# Pairing a minibinder with a guanylate cyclase strand

An exposed β-strand edge poses a double problem: a binder must satisfy its backbone hydrogen bonds while fitting the greasy and charged side chains around it. Here the edge belongs to head-specific guanylate cyclase from Neoptera, and the sequence may cover just one domain. All structures and outcomes here are computed predictions, not measurements.

Target sequence: MLFSDIVGFTSICSTATPFMVISMLEMLYKDFDEFCGFFDVYKVETIGDAYCVASGLHRAGIYDAHKVAWMALRMIDACSKHNTHDGQHIKMRIGIHTGTVLAGVVGRKMPRYCLFGHNVTIANKFESGSVECKINISPTTKNWLIKHDDYNNFDLHARDPSCLPKEYTNAEGTCYFLEGYSHPTVECDAKVEHHIEAAMNQINETN

Starting 70-residue minibinder: GKYYNYDVLFLKMYFDLVDDDGEEYHLLATEPPSEEEIPSVRKKIIDEAREVFPNIVKQKESAELYRVSN

A model of the two together, with the target as the first chain:
């Protein structure tokens, strides 16, 4: 599960017109919506500057954490291609956690799709525990990312254990910054999007 | 494509809940395989649902094993 938030959104709202803010979000979230389609991940909701996705709700797979991690890397890259009203790049902080949630339809007359459980809260805390332009991943997510040798070449930088949210009590270890990904068939200095595309093409070919 | 010789079994639990206001919930929890026994894992998921939804007046749940190839 991935949570993201725009750094400095309140400041942007105070200095930009409503139309500038709406245009910025629509342009950025158009890219993110395309990524959701490419990675086959579920867009949970967008409230203001928040963007949330989950994989493995109804179509569980062994690469669910990988798809979310790859999407997070694409999201950071996409932010560098979009500007605020004053010409600064959009900056996000991102958190990823892996764990079982209760997901489904609420209501009969006006049904809505919602996620519940402690792991939803924990995922949100990994986002708030990140920093601008960084992807903060839980120990559980890291363990899923390294399970399969063919797709485990993520660039992970361990954080101090004190960076773990207090709500995360179930495992020893630490959180990591996810900095990149490399695929063995792609040149090492190629853009991360080419590495990720190669990985997804290989997965789709074997499935 | 490459073929792998292992089966990965996920536990799927389905919940139909009604709260004291009459609100209906149709939920799915998907648990990856672990070393824990299935009855213990089922109990943990049921306990979490009761903790998340303390005001449930009607609860129905079921479970299945879901095979993930490769």
């Amino acid at each position: 599960m991935l949570f993201s938030d725009i750094v400095g959104f309140t400041s942007i709202c105070s200095t930009a017109t409503p139309f500038m803010v709406i245009s910025m979000l629509e342009m950025l979230y158009k890219d993110f919506d395309e990524f959701c389609g490419f990675f086959d991940v579920y867009k949970v909701e967008t409230i203001g500057d928040a963007y949330c996705v989950a994989s493995g709700l109804h179509r569980a797979g062994i690469y669910d954490a990988h798809k979310v991690a790859w999407m997070a890397l694409r999201m950071i890259d996409a932010c560098s291609k979009h500007n605020t009203h004053d010409g600064q790049h959009i900056k996000m902080r991102i958190g990823i956690h892996t764990g079982t949630v209760l997901a489904g339809v609420v209501g009969r007359k006006m049904p809505r799709y919602c996620l519940f459980g402690h792991n939803v809260t924990i995922a949100n805390k990994f986002e708030s525990g990140s920093v601008e332009c960084k992807i903060n991943i839980s120990p559980t997510t890291k363990n899923w990312l390294i399970k399969h040798d063919d797709y485990n070449n993520f660039d992970l930088h361990a954080r101090d254990p004190s960076c773990l949210p207090k709500e995360y009590t179930n495992a020893e270890g630490t959180c990591y910054f996810l900095e990149g990904y490399s695929h063995p068939t792609v040149e090492c200095d190629a853009k991360v999007e080419h590495h990720i595309e190669a990985a997804m093409n290989q997965i789709n070919e074997t499935n | 494509g490459k073929y792998y010789n292992y089966d990965v079994l996920f536990l799927k639990m389905y919940f139909d809940l009604v709260d004291d206001d009459g609100e209906e919930y149709h939920l799915l929890a998907t648990e990856p395989p672990s070393e824990e026994e299935i009855p213990s894992v089922r109990k943990k998921i049921i306990d979490e649902a009761r903790e998340v939804f303390p005001n449930i007046v009607k609860q129905k749940e079921s479970a299945e094993l879901y095979r993930v190839s490769n």

The binder's second strand runs along this edge, with Glu24, His26 and Leu28 bonding backbone to backbone with target Gly107, Val105 and Ala103. Its other strands face the target loop around Ala60, and its helix lies over target Leu102 and Phe116.

Every edit is to the binder. Each variant is made from, and compared with, the current lead, initially the starting design.

## Y25N/T30I

On the second strand, Tyr25 rests against target Val106 and Phe116, while Thr30 hydrogen-bonds to the target's Leu57 backbone and, through its own backbone, to target Thr100. The variant is a far poorer predicted binder, with no reliable placement. Losing aromatic cover or the threonine hydroxyl could be responsible, but the edits cannot be separated.

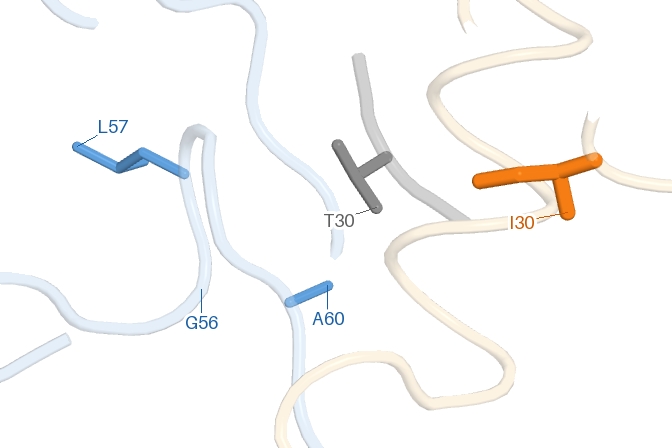
T30I overlaid on the earlier pose near target Gly56, Leu57 and Ala60, with the old side chain gray, the new one orange and target residues blue. Each close-up shows one of several predicted models, with close polar atoms joined by dashes; only those that persist from model to model count as bonds in the text.

## L28N/A49Y

Leu28 contacts target His58 besides pairing with target Ala103, and Ala49 in the helix meets target Leu102. Predicted affinity decreases sharply, and the binding geometry becomes uncertain. Tyrosine may crowd the helix contact, or asparagine may favor the strand less; neither is tested alone.

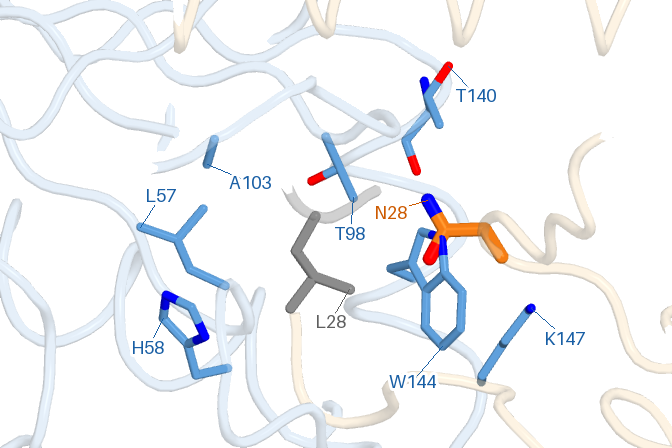
L28N superimposed on the earlier pose, with target residues including Leu57, His58 and Ala103.

## Y6L

Tyr6, in the loop before the first strand, has no consistent target contact. Leucine here is predicted to be very harmful, leaving no dependable model of the complex. The contacts do not explain the loss.

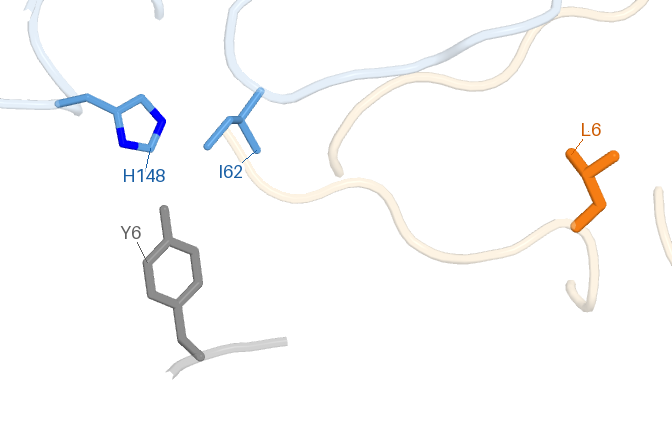
Y6L placed on the earlier pose beside target Ile62 and His148.

## A29L

Ala29, on the second strand, only grazes target Thr100, Val101 and Leu102. The variant underperforms badly in silico and cannot be placed with confidence. There may be too little room for leucine so close to the paired backbones.

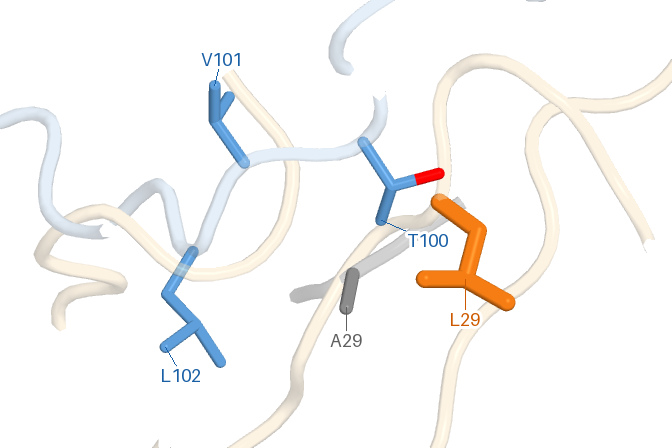
A29L overlaid on the earlier pose beside target Thr100, Val101 and Leu102.

## L28H

Leu28, which leans on target His58 and pairs with target Ala103, now changes alone. Predicted affinity increases, and this variant becomes the current lead.

His28 keeps the strand pairing, nestles against target Leu57 and Ala103, and hydrogen-bonds to their backbones and to target Tyr113. Elsewhere, binder Tyr6 gains contact with target Lys147 and His148, binder Thr30 trades its bond to target Leu57 for contact with Ala60, and binder Tyr25 leaves target Phe116. A polar side chain plausibly suits this backbone-lined spot better than leucine, though no particular new bond is shown to be necessary.

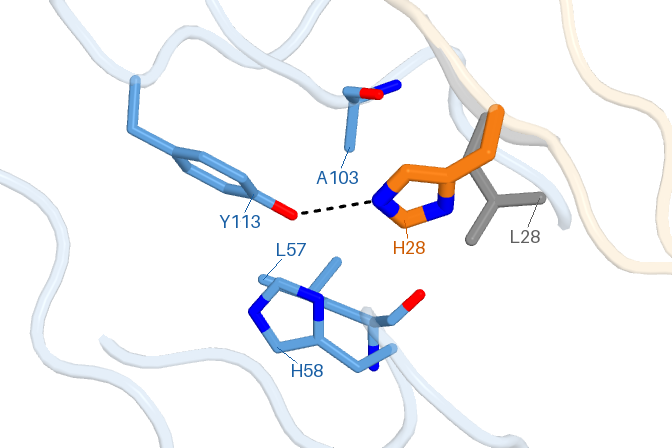
L28H among target Leu57, His58, Ala103 and Tyr113.

## A29G

This edit removes the methyl group of Ala29, a residue that brushes target Thr100, Val101 and Leu102. The result is a much poorer predicted binder with no trustworthy bound arrangement. Glycine may loosen the strand; since leucine also fares badly, alanine seems to balance small size with backbone restraint.

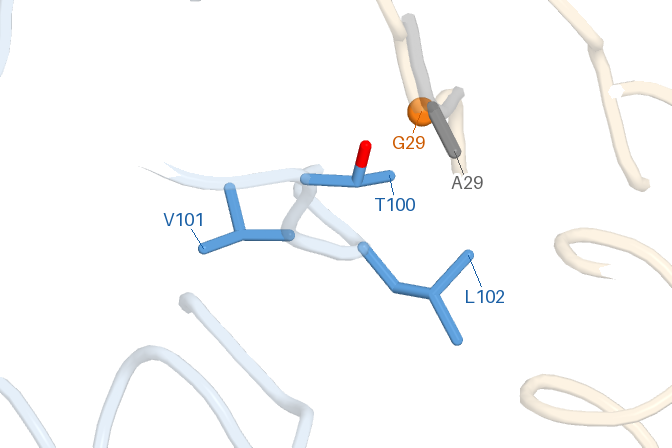
A29G next to target Thr100, Val101 and Leu102.

## E48Q/N70H

Glu48 in the helix hydrogen-bonds to target His118, including its backbone, and the terminal Asn70 bonds to target Tyr63. Together the edits are predicted to be harmful. Gln48 merely skims target Thr100 and Leu102, while His70 lies against target Ile62 and Tyr63. The new packing probably fails to repay the lost hydrogen bonds, though either edit could dominate.

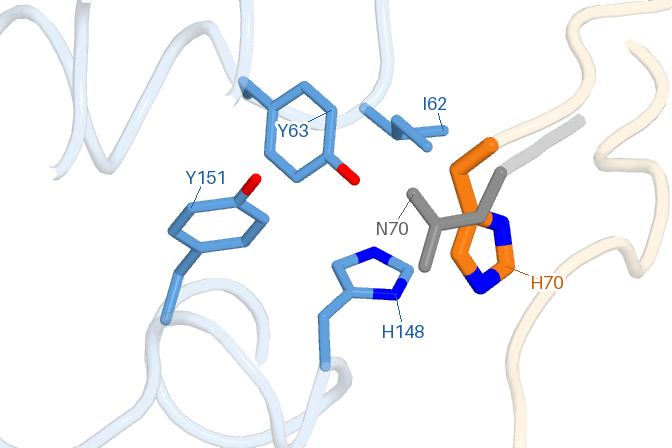
N70H with target Ile62, Tyr63, His148 and Tyr151.

## F15D

Phe15, on the first strand, covers target Leu102. With aspartate, predicted affinity decreases steeply and no credible complex emerges. A charge is likely a poor partner for this greasy patch, and losing the ring may also weaken the binder's fold.

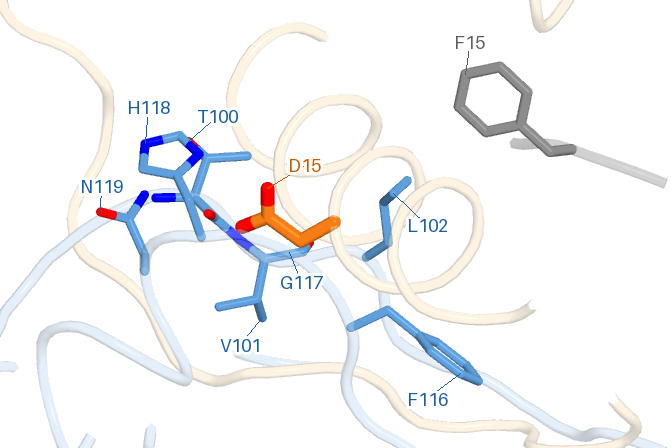
F15D set on the earlier pose, with target residues including Leu102, Phe116 and His118.

## P32E/Q59L

Pro32 ends the second strand against target Trp144; Gln59, on the third, has no lasting target contact. The variant outperforms the current lead in silico, and both edits are carried forward.

Glu32 still rests on target Trp144 and adds a salt bridge to target Lys147, which binder Tyr6 stops touching. Leu59 stays off the interface. The charge pair is an attractive explanation, but a contribution from Leu59 cannot be excluded.

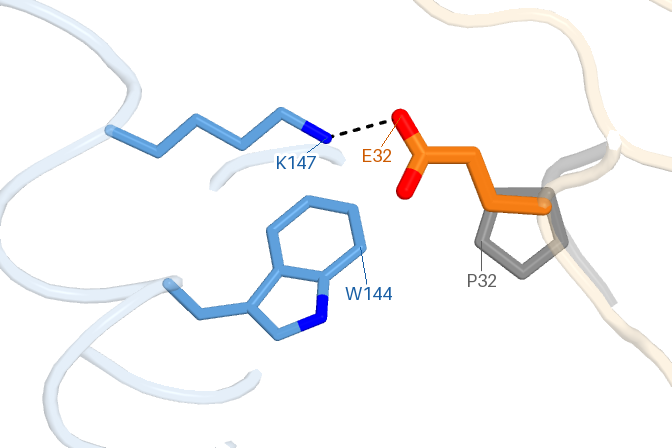
P32E beside target Trp144 and Lys147.

## T30S/Y66F

Thr30 touches target Ala60 and bonds through its backbone to target Thr100. Tyr66, on the third strand, lies against target Arg59 and hydrogen-bonds to the target's Ala60 backbone. The pair of edits is predicted to be strongly harmful.

Ser30 keeps only the backbone bond, and Phe66 disengages. Also lost are binder Phe10's contact with target Trp144, binder His28's side-chain bond to target Ala103, and binder Glu64's salt bridge with target Arg59. The missing methyl, hydroxyl or both may help seat the binder against this loop.

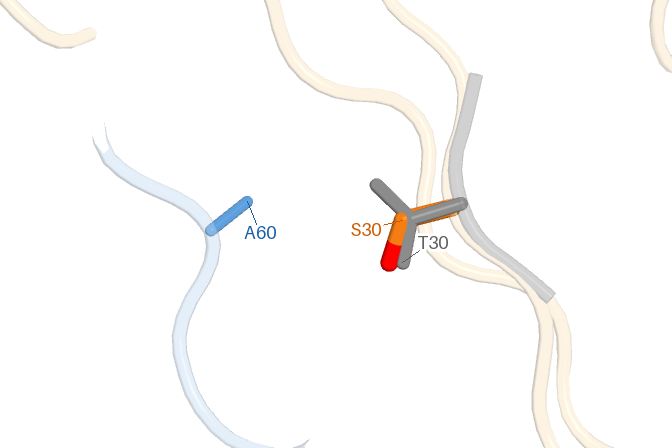
T30S next to target Ala60.

## K60E

Lys60, on the third strand, makes no persistent contact with the target. Reversing its charge is predicted to be harmless but brings no gain, so the current lead stays. Glu60 also finds no partner, which may explain the tolerance, although binder Tyr6 and Glu31 lose their packing against target Ile62 and Thr100, respectively.

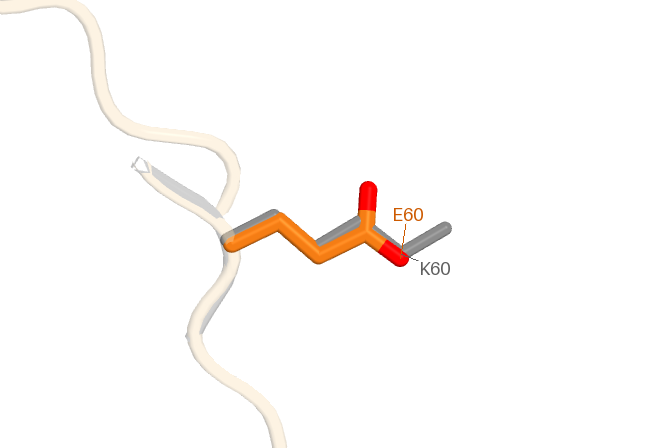
K60E, with no target residue near enough to draw.

## Y3K

Tyr3, in the amino-terminal loop, lightly touches target Asp150. Predicted affinity is essentially unchanged, and the edit is not kept. Lys3 forms no stable contact, suggesting that a nearby acid is not enough to hold this end in a salt bridge.

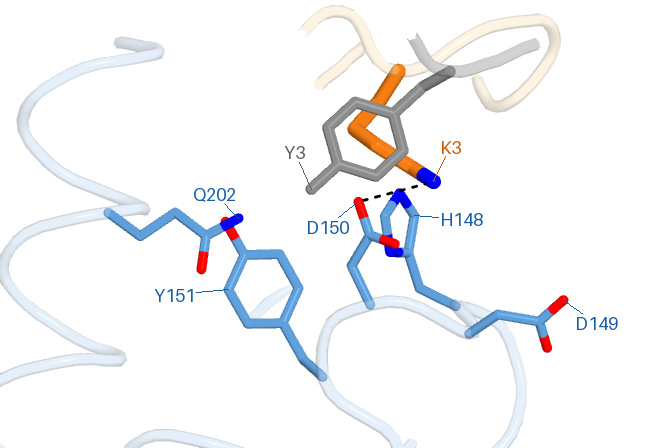
Y3K with target residues including His148, Asp149 and Asp150.

## L27M

Leu27, on the second strand, fits against target Ala103, Gly104 and Phe116. The methionine variant is a poorer predicted binder. It keeps those neighbors and even reaches target Leu102, so lost contacts are not the explanation. Branched leucine may fill the space better than a more flexible chain.

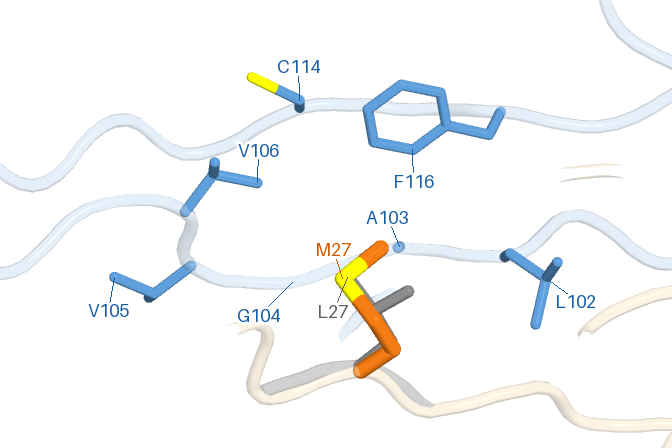
L27M among target residues including Leu102, Ala103, Gly104 and Phe116.

## Y66E

Tyr66, lying against target Arg59 and bonded to the target's Ala60 backbone, is now edited alone. The variant underperforms by a wide margin in silico. Glu66 makes no sustained contact despite the nearby arginine. Binder Phe10, Lys12 and Val52 also lose interactions with target Trp144, His58 and Leu102, respectively. Tyrosine probably offers a combination of reach, packing and hydrogen-bond donation that glutamate lacks.

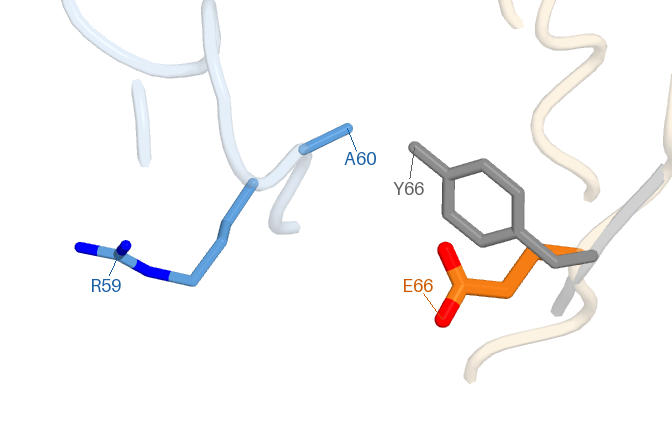
Y66E beside target Arg59 and Ala60.

## K12Y/H28A

Lys12, on the first strand, hydrogen-bonds to the target's His58 backbone, while His28 engages target Leu57, Ala103 and Tyr113. Predicted affinity decreases greatly, and the binder's position is left unresolved. Removing neighboring polar contacts or adding a bulky ring could be the cause, so the loss cannot be assigned to either edit.

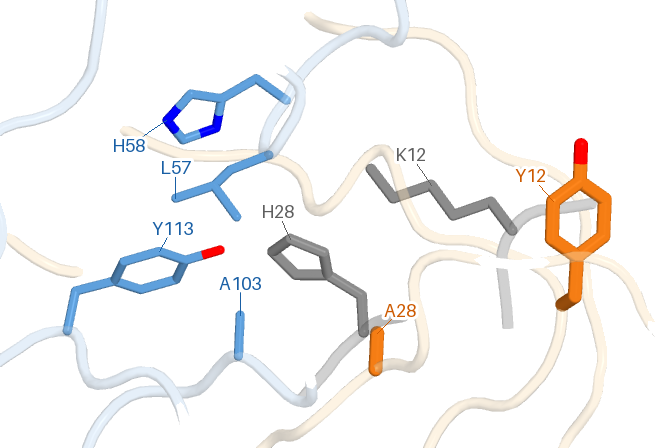
H28A and K12Y with target Leu57, His58, Ala103 and Tyr113.

## P33V

Pro33, in the loop after the second strand, has no regular partner on the target. Valine is predicted to be helpful, and this variant becomes the current lead. Val33 gains no partner either, so the contacts leave the improvement unexplained. Releasing proline's backbone constraint might let the adjoining strand settle more easily.

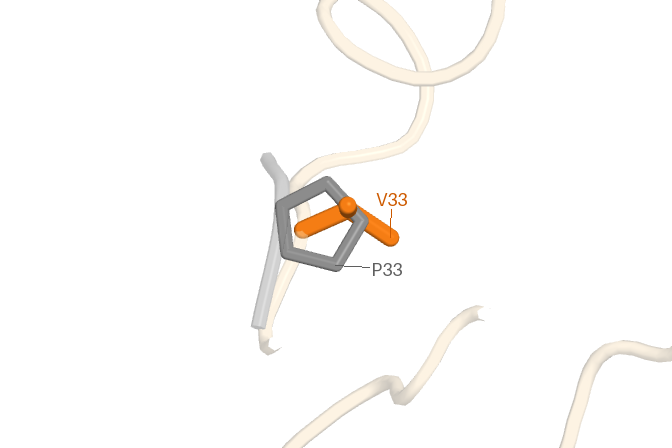
P33V, with no target residue within drawing distance.

## H28S

His28 sits against target Leu57 and Ala103, bonding to their backbones and to target Tyr113. Serine performs about as well in silico, and the current lead keeps histidine. Ser28 retains only the backbone pairing with target Ala103. Histidine's side-chain contacts therefore appear dispensable in this background, and the earlier gain may owe more to replacing leucine.

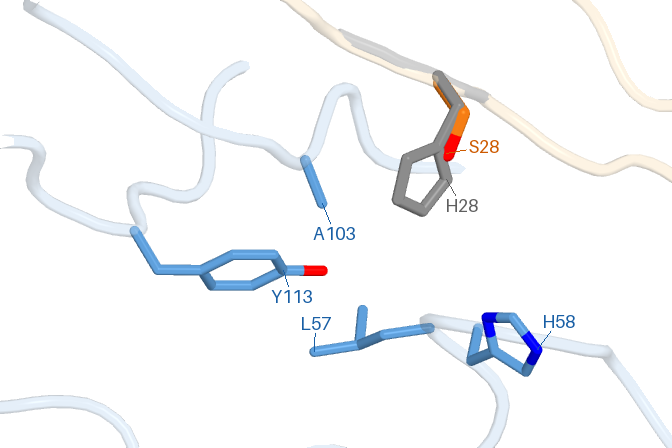
H28S among target Leu57, His58, Ala103 and Tyr113.

## F10S

Phe10, on the first strand, lies over target Ala60 and Gly61. The serine variant is a far poorer predicted binder. Ser10 scarcely reaches target Ala60, and a new contact between binder His28 and target His58 does not compensate. This stretch of small residues probably needs a broad side chain to cover it.

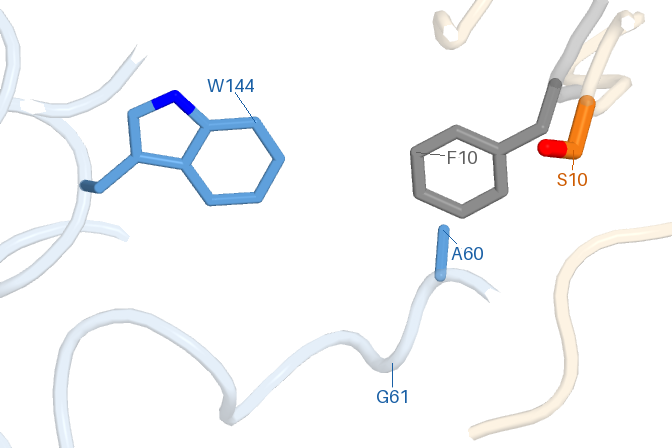
F10S near target Ala60, Gly61 and Trp144.

## L28H/P32E/P33V/Q59L

The best design overall is the one reached with P33V, which also carries L28H and P32E/Q59L. It is a far better predicted binder than the starting design.

Final sequence: GKYYNYDVLFLKMYFDLVDDDGEEYHLHATEEVSEEEIPSVRKKIIDEAREVFPNIVKLKESAELYRVSN

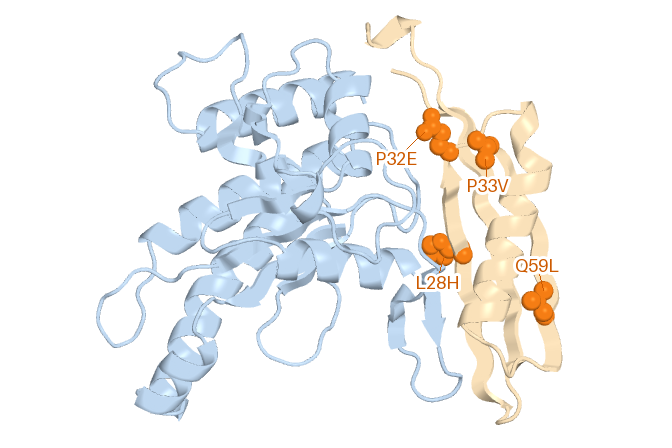
The final complex, with the target pale blue, the binder pale orange and side chains that differ from the start as orange spheres.

## What this target wants from a binder

The predictions favor an intact edge strand, with binder positions 24, 26 and 28 paired to target Gly107, Val105 and Ala103. Along it, they prefer leucine to methionine at 27, and alanine to leucine or glycine at 29. Position 28 does better with histidine than leucine, and serine serves about as well as histidine.

Aromatic side chains are favored on either side: binder Phe15 over target Leu102, and binder Phe10 and Tyr66 against the target loop around Ala60. Small or acidic replacements tried at these positions carry large predicted costs. Binder Tyr6 is also worth keeping, though its role is unclear. Binder Lys12, Tyr25, Thr30, Glu48, Ala49 and Asn70 are sensible defaults, but the evidence comes only from paired edits.

At the rim, the models place acids opposite target bases: binder Glu23 with Arg112 and Glu24 with Arg108, both untested, and binder Glu32 with Lys147, favored together with Leu59. Valine is preferred to proline at binder position 33, while positions 3 and 60 tolerate the charge changes tried. The predictions argue against adding a charge merely because its opposite is nearby, or assuming that extra contacts mean a better fit.